Fitting a nanobody to a Vibrio tapetis TusB/DsrH protein

The chemical problem at this site is that exposed aromatic rings and methionines sit among carboxylates and other polar groups, so a binder has to cover greasy surface without stranding hydrogen-bonding partners. The target is a putative sulphur relay protein of the TusB/DsrH family from Vibrio tapetis, and the binder is a nanobody. All structures here are predicted, and the outcomes come from scoring their interfaces, not from measurement.

Target sequence: MLHIIKTIAGLNDAMQYSNESDEFILVEAAIYAANAGHKDFKLIHVAPERVFLLSADIDARGLNEFVDVRFEVVDFSGWVTLTERHSQTMTWD

Starting nanobody: QVQLVESGGGLVQAGGSLRLSCAASGSTISGVAAGWYRQAPGKQRELVAAISSGGTIYYADSVKGRFTLSRDNAKNTVYLQMNSLKPEDTAVYYCNVRESIMYWGQGTQVTVSS

The predicted pose of the binder on its target:
Amino acid sequence: MLHIIKTIAGLNDAMQYSNESDEFILVEAAIYAANAGHKDFKLIHVAPERVFLLSADIDARGLNEFVDVRFEVVDFSGWVTLTERHSQTMTWD
Amino acid sequence: QVQLVESGGGLVQAGGSLRLSCAASGSTISGVAAGWYRQAPGKQRELVAAISSGGTIYYADSVKGRFTLSRDNAKNTVYLQMNSLKPEDTAVYYCNVRESIMYWGQGTQVTVSS
């Protein structure tokens, strides 16, 4: 399953339902948690290679130098590729 | 010790409806995270609908608008109302309750014929 995380609250909830084969894309307000200095960074307790960040939302918020480099950054084309790897998606808003 | 019993599965025509029930015993499910999973033959078990301990309800994007999760605290039961059923919804459906540990039911079969 691909988890599409739009909010910090959604991130917290999604982390409790995920399986080991699941992947996560952080978008919108959830992108702030990808900054290691953010209080909610600790919510991300899965392997970093399973977590993806939408470049558009990083750029819009000026987070380019603050997000943890272990997370892969993808554009909208990369988001389509992630979706195609999974049979199902769930949006956490 | 929590026990979960699913019911309400069966054979239904495409476009039809079913309501699944998950009756809990041994603990109250009020304020407890719960969910519905499904597993089709040869596929991985997947989350379909979830209710967080805070009461926020989430759905898999493929079922959003067709399925409704609800909870009846007086009956200690979680429901999944499934409308506009499609053949791809055919699976064994499992309820799950998350307390200190995860509790699973034995599952109920849903078969949607074309």

Numbering is sequential along each chain, not by an antibody scheme. Each variant is built from and compared with the template, the best design so far.

At the start, the nanobody's Leu47 lies against target Met1, Tyr17, Met90 and Trp92, while its Asp61 hydrogen-bonds to target Thr89 and Thr91. Beside these framework contacts, CDR2 meets target Asp13, Tyr17 and Trp92.

Ala33Leu/Ala34Asp/Met102Gly leaves predicted binding about unchanged. In CDR1, position 33 loses a glancing contact with target Tyr17, and position 34 loses its backbone hydrogen bond to that residue. Position 102 in CDR3 has no lasting contact either way. The lost bond may be dispensable or offset by the other changes. The template stays.

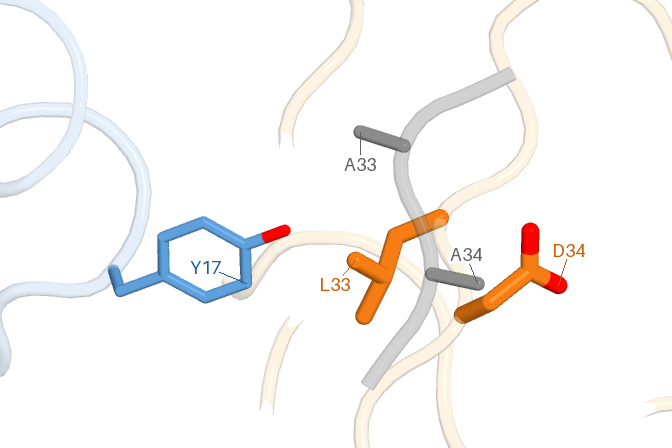
Ala34Asp and Ala33Leu near Tyr17, with old side chains gray, new ones orange and target residues blue. Only one of the repeated predictions is pictured each time, with dashes for its possible hydrogen bonds; the discussion ignores those that don't recur across predictions.

Ala50Asp/Thr56Ala/Tyr59His, all in CDR2, is predicted to diminish binding greatly, and no reliable complex emerges. Ala50 rests on target Tyr17, whereas Thr56 only grazes target Asp13, and Tyr59 target Met90 and Thr91. Burying a carboxylate against an aromatic ring is a plausible cause, though it is not tested alone.

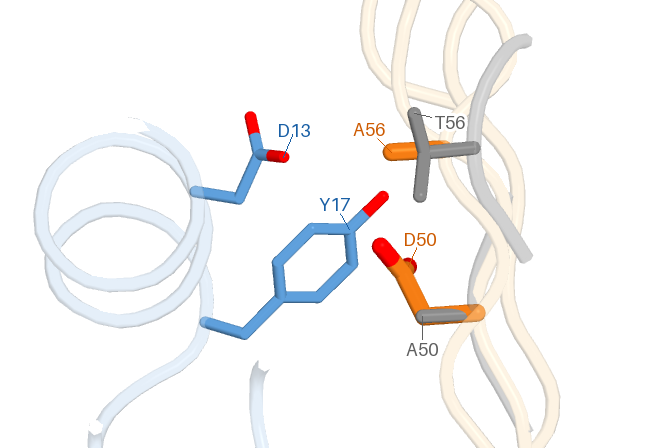
Ala50Asp and Thr56Ala overlaid on the template's pose, with target Asp13 and Tyr17.

Ser52His/Thr56Lys is inferior by the score. His52 keeps the serine's packing on target Asp13 and adds a hydrogen bond to it, and Lys56 reaches the backbone of target Asp93. The added bonds do not explain the decline, although exposed polar groups often gain little by trading water for a protein partner.

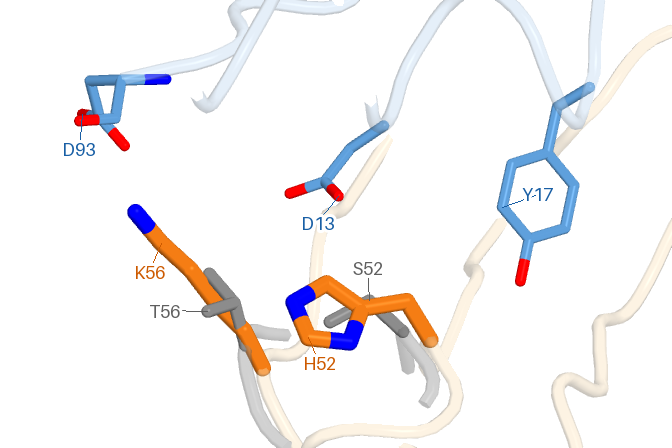
Ser52His and Thr56Lys with target Asp13, Tyr17 and Asp93.

With Ser52Tyr/Tyr58Arg, predicted binding is much weaker and the nanobody has no dependable placement. In the template, Ser52 touches target Asp13, while Tyr58 of CDR2 hydrogen-bonds to Asp13 and packs against both it and target Trp92. Crowding at 52 or loss of the ring at 58 could be responsible.

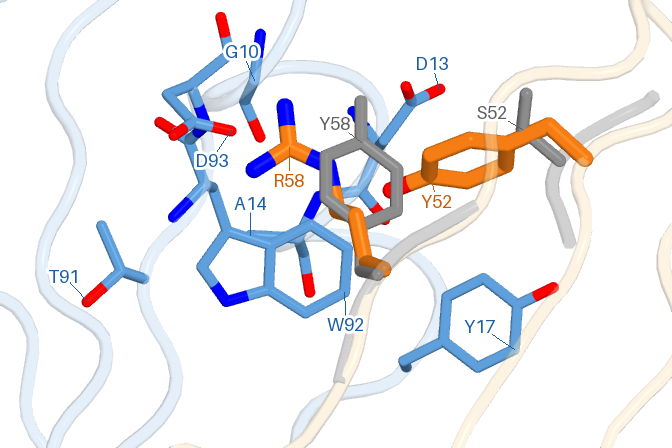
Tyr58Arg and Ser52Tyr overlaid on the template's pose, near target Asp13, Tyr17 and Trp92.

Ile101Thr is computed to be favorable and becomes the template. Neither side chain at this CDR3 position makes a persistent target contact, so the interface offers no direct explanation. A smaller, polar residue may simply suit the loop better.

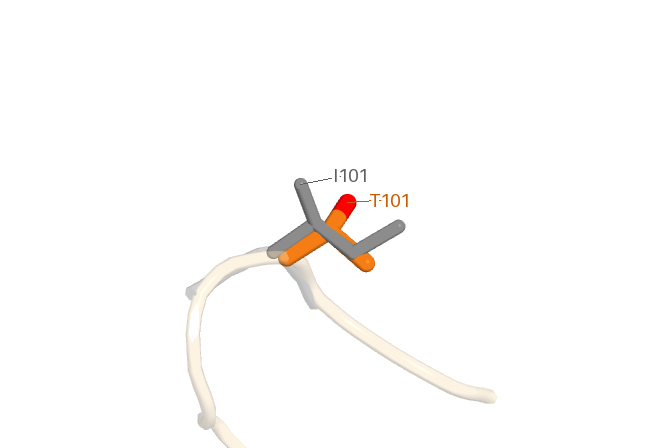
Ile101Thr, with no target residue close enough to draw.

Tyr59Trp is predicted to diminish binding and is not kept. The indole only brushes target Met90 and Thr91, as the phenol does, so the larger ring finds no new packing. Why it does worse is unclear.

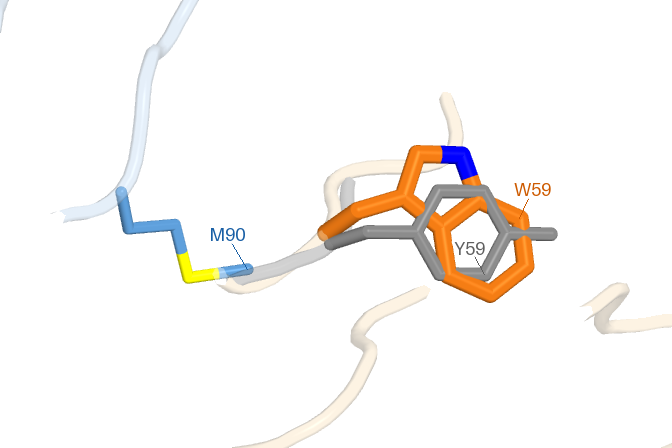
Tyr59Trp beside target Met90.

Ala50Arg/Tyr59Phe/Arg98Phe is far inferior by the score, with no credible docked structure. In the template, Ala50 and the CDR3 residue Arg98 both lie against target Tyr17, and Arg98 also hydrogen-bonds to the backbone of target Gln16. Phenylalanine cannot make that side-chain bond, and arginine may be too long for position 50. Position 59 loses only a peripheral hydroxyl.

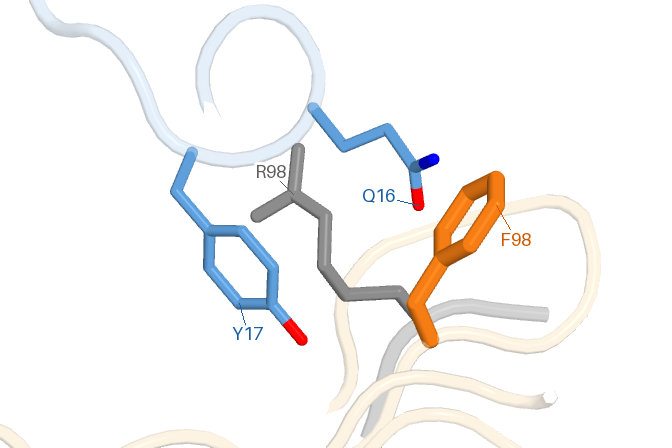
Arg98Phe overlaid on the template's pose, with target Gln16 and Tyr17.

Tyr58Arg alone is computed to be strongly unfavorable, leaving the binding mode uncertain. Arginine might look like a good partner for target Asp13, but tyrosine offers that carboxylate a hydroxyl while also laying a rigid ring against target Trp92. A flexible, charged chain apparently cannot do both jobs. This substitution could by itself account for the Ser52Tyr/Tyr58Arg result.

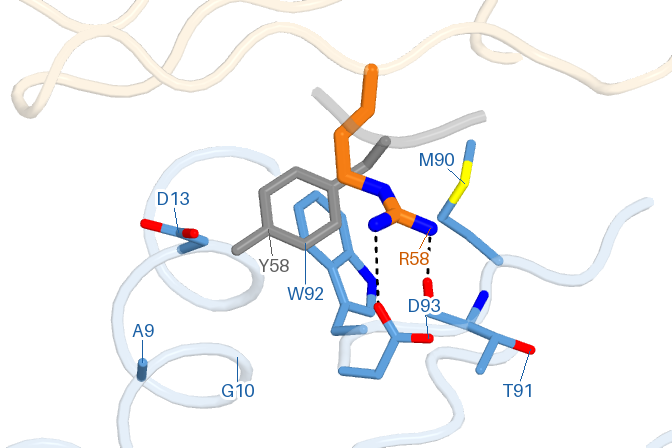
Tyr58Arg among target Asp13, Met90, Trp92 and Asp93.

Tyr59Ser makes essentially no difference to the score, and the template stands. Serine still skims target Met90, though no longer Thr91. Elsewhere, nanobody Ser52 gains a hydrogen bond to target Asp13 and Ser53 a backbone hydrogen bond to target Gln16, while Leu47 loses its packing on target Trp92. A ring at 59 seems optional.

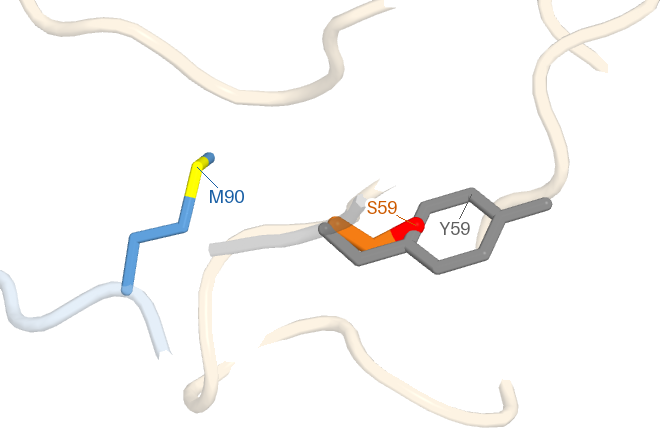
Tyr59Ser beside target Met90.

Ile51Leu/Ser53Val is predicted to boost binding, and both CDR2 substitutions enter the template. Leu51 preserves the backbone hydrogen bond to target Tyr17, and position 53 has no stable contact before or after. Neighboring Ala50 now reaches target Trp92 as well as Tyr17. This suggests that the loop settles more snugly, though neither substitution can be credited separately.

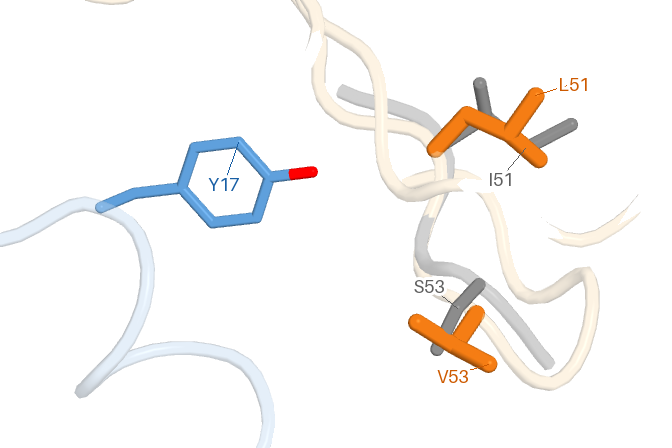
Ile51Leu and Ser53Val near target Tyr17.

For Ala50Trp/Tyr58Arg/Tyr59Ile, predicted binding is far weaker, without a trustworthy pose. Tryptophan probably overfills the space where Ala50 meets target Tyr17 and Trp92, but losing Tyr58 and its hold on target Asp13 and Trp92 may be explanation enough.

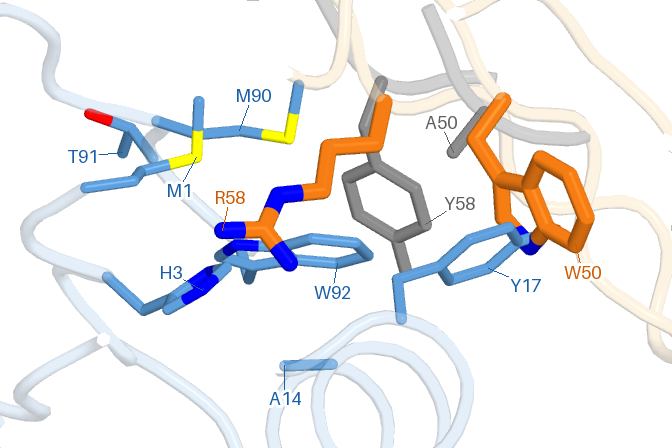
Tyr58Arg and Ala50Trp overlaid on the template's pose, near target Tyr17, Met90 and Trp92.

Leu51Asp is computed to be highly unfavorable, and the complex cannot be modelled with confidence. Position 51 bonds to target Tyr17 through its backbone, which aspartate could also do in principle. However, this side chain usually points into the nanobody's core. Isoleucine and leucine suit that setting, whereas a buried charge would likely distort CDR2.

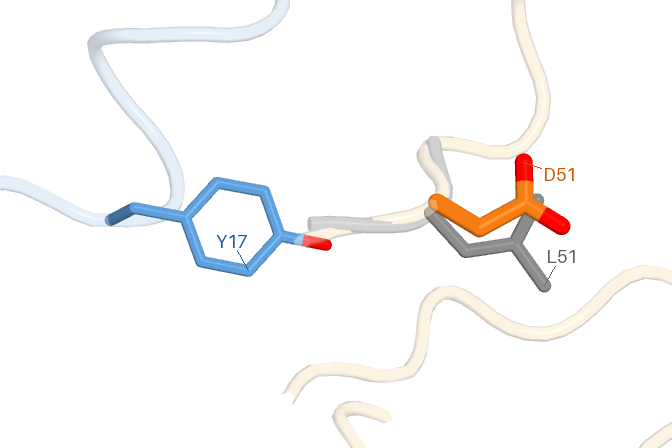
Leu51Asp overlaid on the template's pose, with target Tyr17.

Ala33Val/Ala50Val/Tyr58Asn is much inferior by the score. Val33 packs more fully on target Tyr17, and Val50 still meets Tyr17 and Trp92. Asn58 keeps contact with Trp92 but loses target Asp13 entirely. Nanobody Ser52 also leaves Asp13, and the backbone bonds from Ala34 and Leu51 to Tyr17 disappear. The valines may push Tyr17 away, while asparagine is probably too short to replace tyrosine.

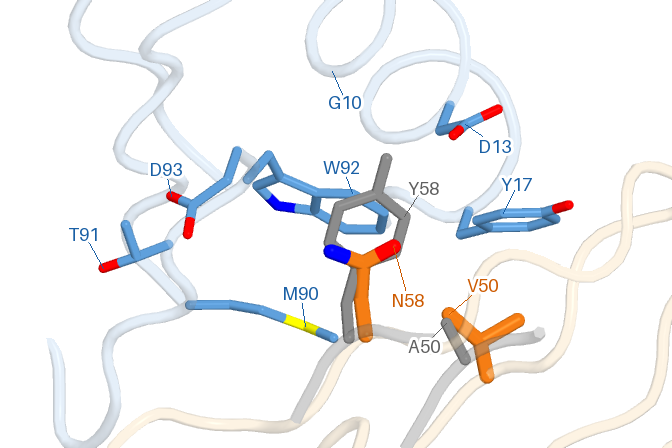
Tyr58Asn and Ala50Val with target Asp13, Tyr17 and Trp92.

Ser52Phe/Tyr58Arg/Tyr59Phe is predicted to diminish binding sharply and yields no convincing complex. It replaces both nanobody residues that pack on target Asp13, and phenylalanine at 52 offers that carboxylate no hydrogen-bond donor. With Tyr58Arg present, the cost of either phenylalanine is unknown.

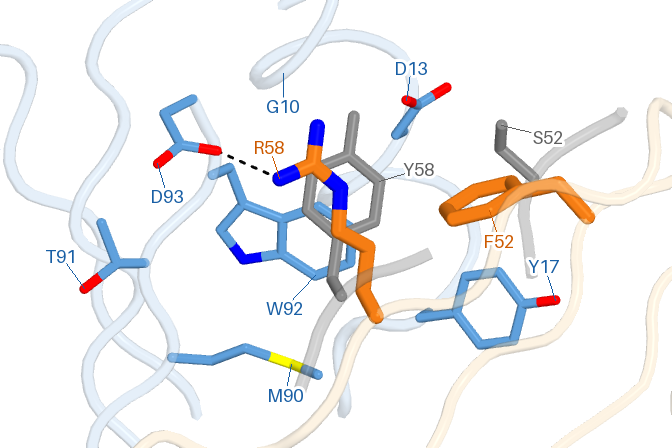
Tyr58Arg and Ser52Phe near target Asp13, Tyr17 and Trp92.

Predicted binding is also much weaker for Ala50Glu/Tyr58His/Arg98Trp, whose orientation on the target is unresolved. Glutamate brings charge to the spot between target Tyr17 and Trp92, histidine lacks tyrosine's reach toward target Asp13, and tryptophan is unlikely to reproduce the Arg98 bond to target Gln16. Any of these could contribute.

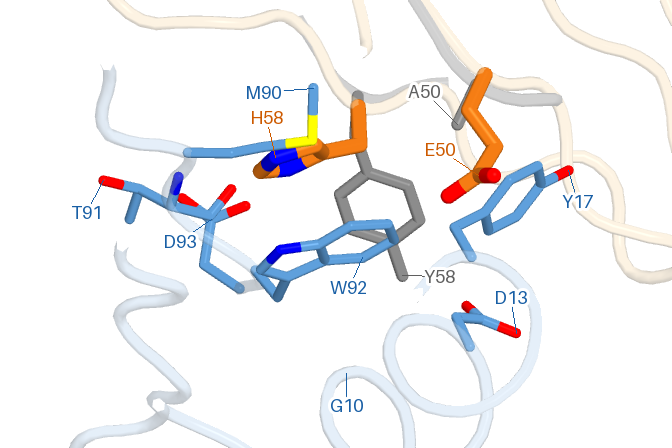
Tyr58His and Ala50Glu overlaid on the template's pose, near target Asp13, Tyr17 and Trp92.

Ser52Asp/Tyr58Thr/Tyr59Ser is computed to be very unfavorable, again with no settled pose. Asp52 would face the like charge of target Asp13, and Thr58 is probably too small to span Asp13 and Trp92. Tyr59Ser, neutral alone on an earlier template, is the least likely cause.

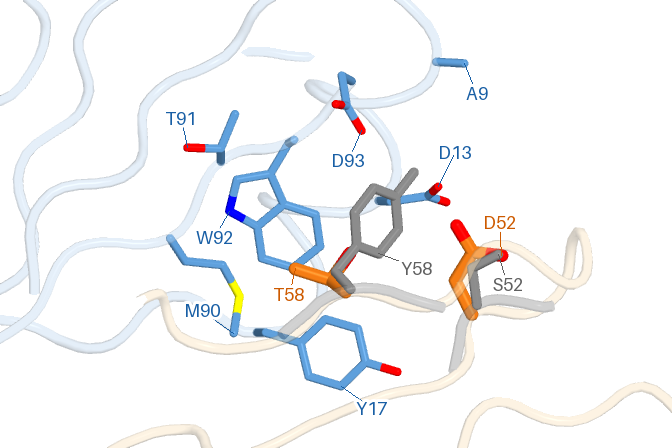
Tyr58Thr and Ser52Asp overlaid on the template's pose, near target Asp13 and Trp92.

Ala33Leu/Tyr59Trp/Met102Gly is superior by the score and becomes the template. Leu33 gives up a faint contact with target Tyr17, Trp59 only grazes target Met90 and Thr91, and Gly102 makes no steady contact. The other changes are indirect: nanobody Tyr58 adds packing on Met90, framework Lys64 forms a salt bridge with target Asp93, and Arg98 loses its bond to target Gln16. Tyr59Trp scores worse alone on an earlier template, and the other two belong to a neutral variant, so the gain seems to depend on context.

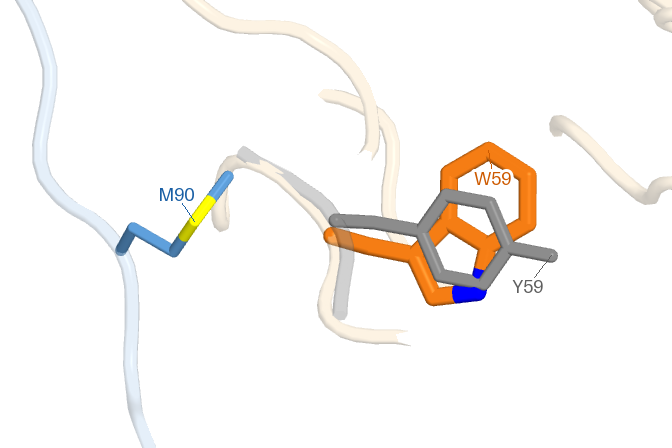
Tyr59Trp beside target Met90.

The best design overall therefore carries Ala33Leu/Ile51Leu/Ser53Val/Tyr59Trp/Ile101Thr/Met102Gly. Its modelled interface is confident, and its predicted binding is much stronger than that of the starting nanobody.

Final sequence: QVQLVESGGGLVQAGGSLRLSCAASGSTISGVLAGWYRQAPGKQRELVAALSVGGTIYWADSVKGRFTLSRDNAKNTVYLQMNSLKPEDTAVYYCNVRESTGYWGQGTQVTVSS

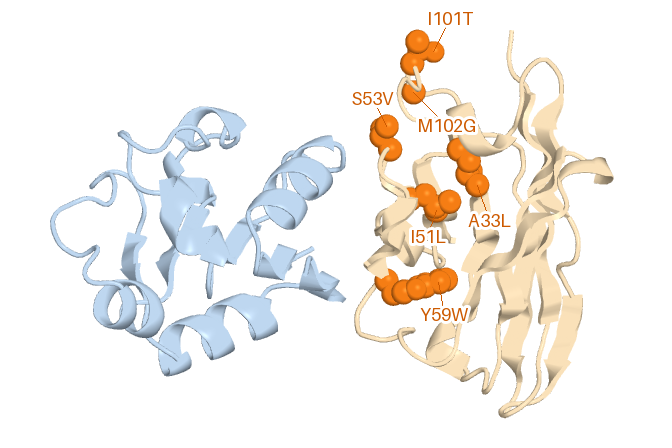
The final complex, with the target pale blue, the nanobody pale orange and side chains that differ from the start as orange spheres.

Against this target, the predictions favor tyrosine at nanobody position 58, bonding to target Asp13 while covering Met90 and Trp92. They favor an aliphatic residue at 51, whose backbone joins that of Ala34 in bonding to target Tyr17. Small residues at 50 and 52, alanine and serine, also look preferable, although their replacements are only tested in combination.

The framework supplies the rest, and is never varied here. Leu47 covers the target's hydrophobic patch, Asp61 bonds to target Thr89 and Thr91, Glu46 and Ser62 meet target Gln88, Gln44 bonds to target Ser21, and Lys64 pairs with target Asp93.

The predictions argue against replacing Tyr58, putting charge at 51, or adding bulk or charge at 50 and 52. They favor preserving that center and exploring around it, at positions such as 33, 53, 59, 101 and 102, where side chains make little or no target contact.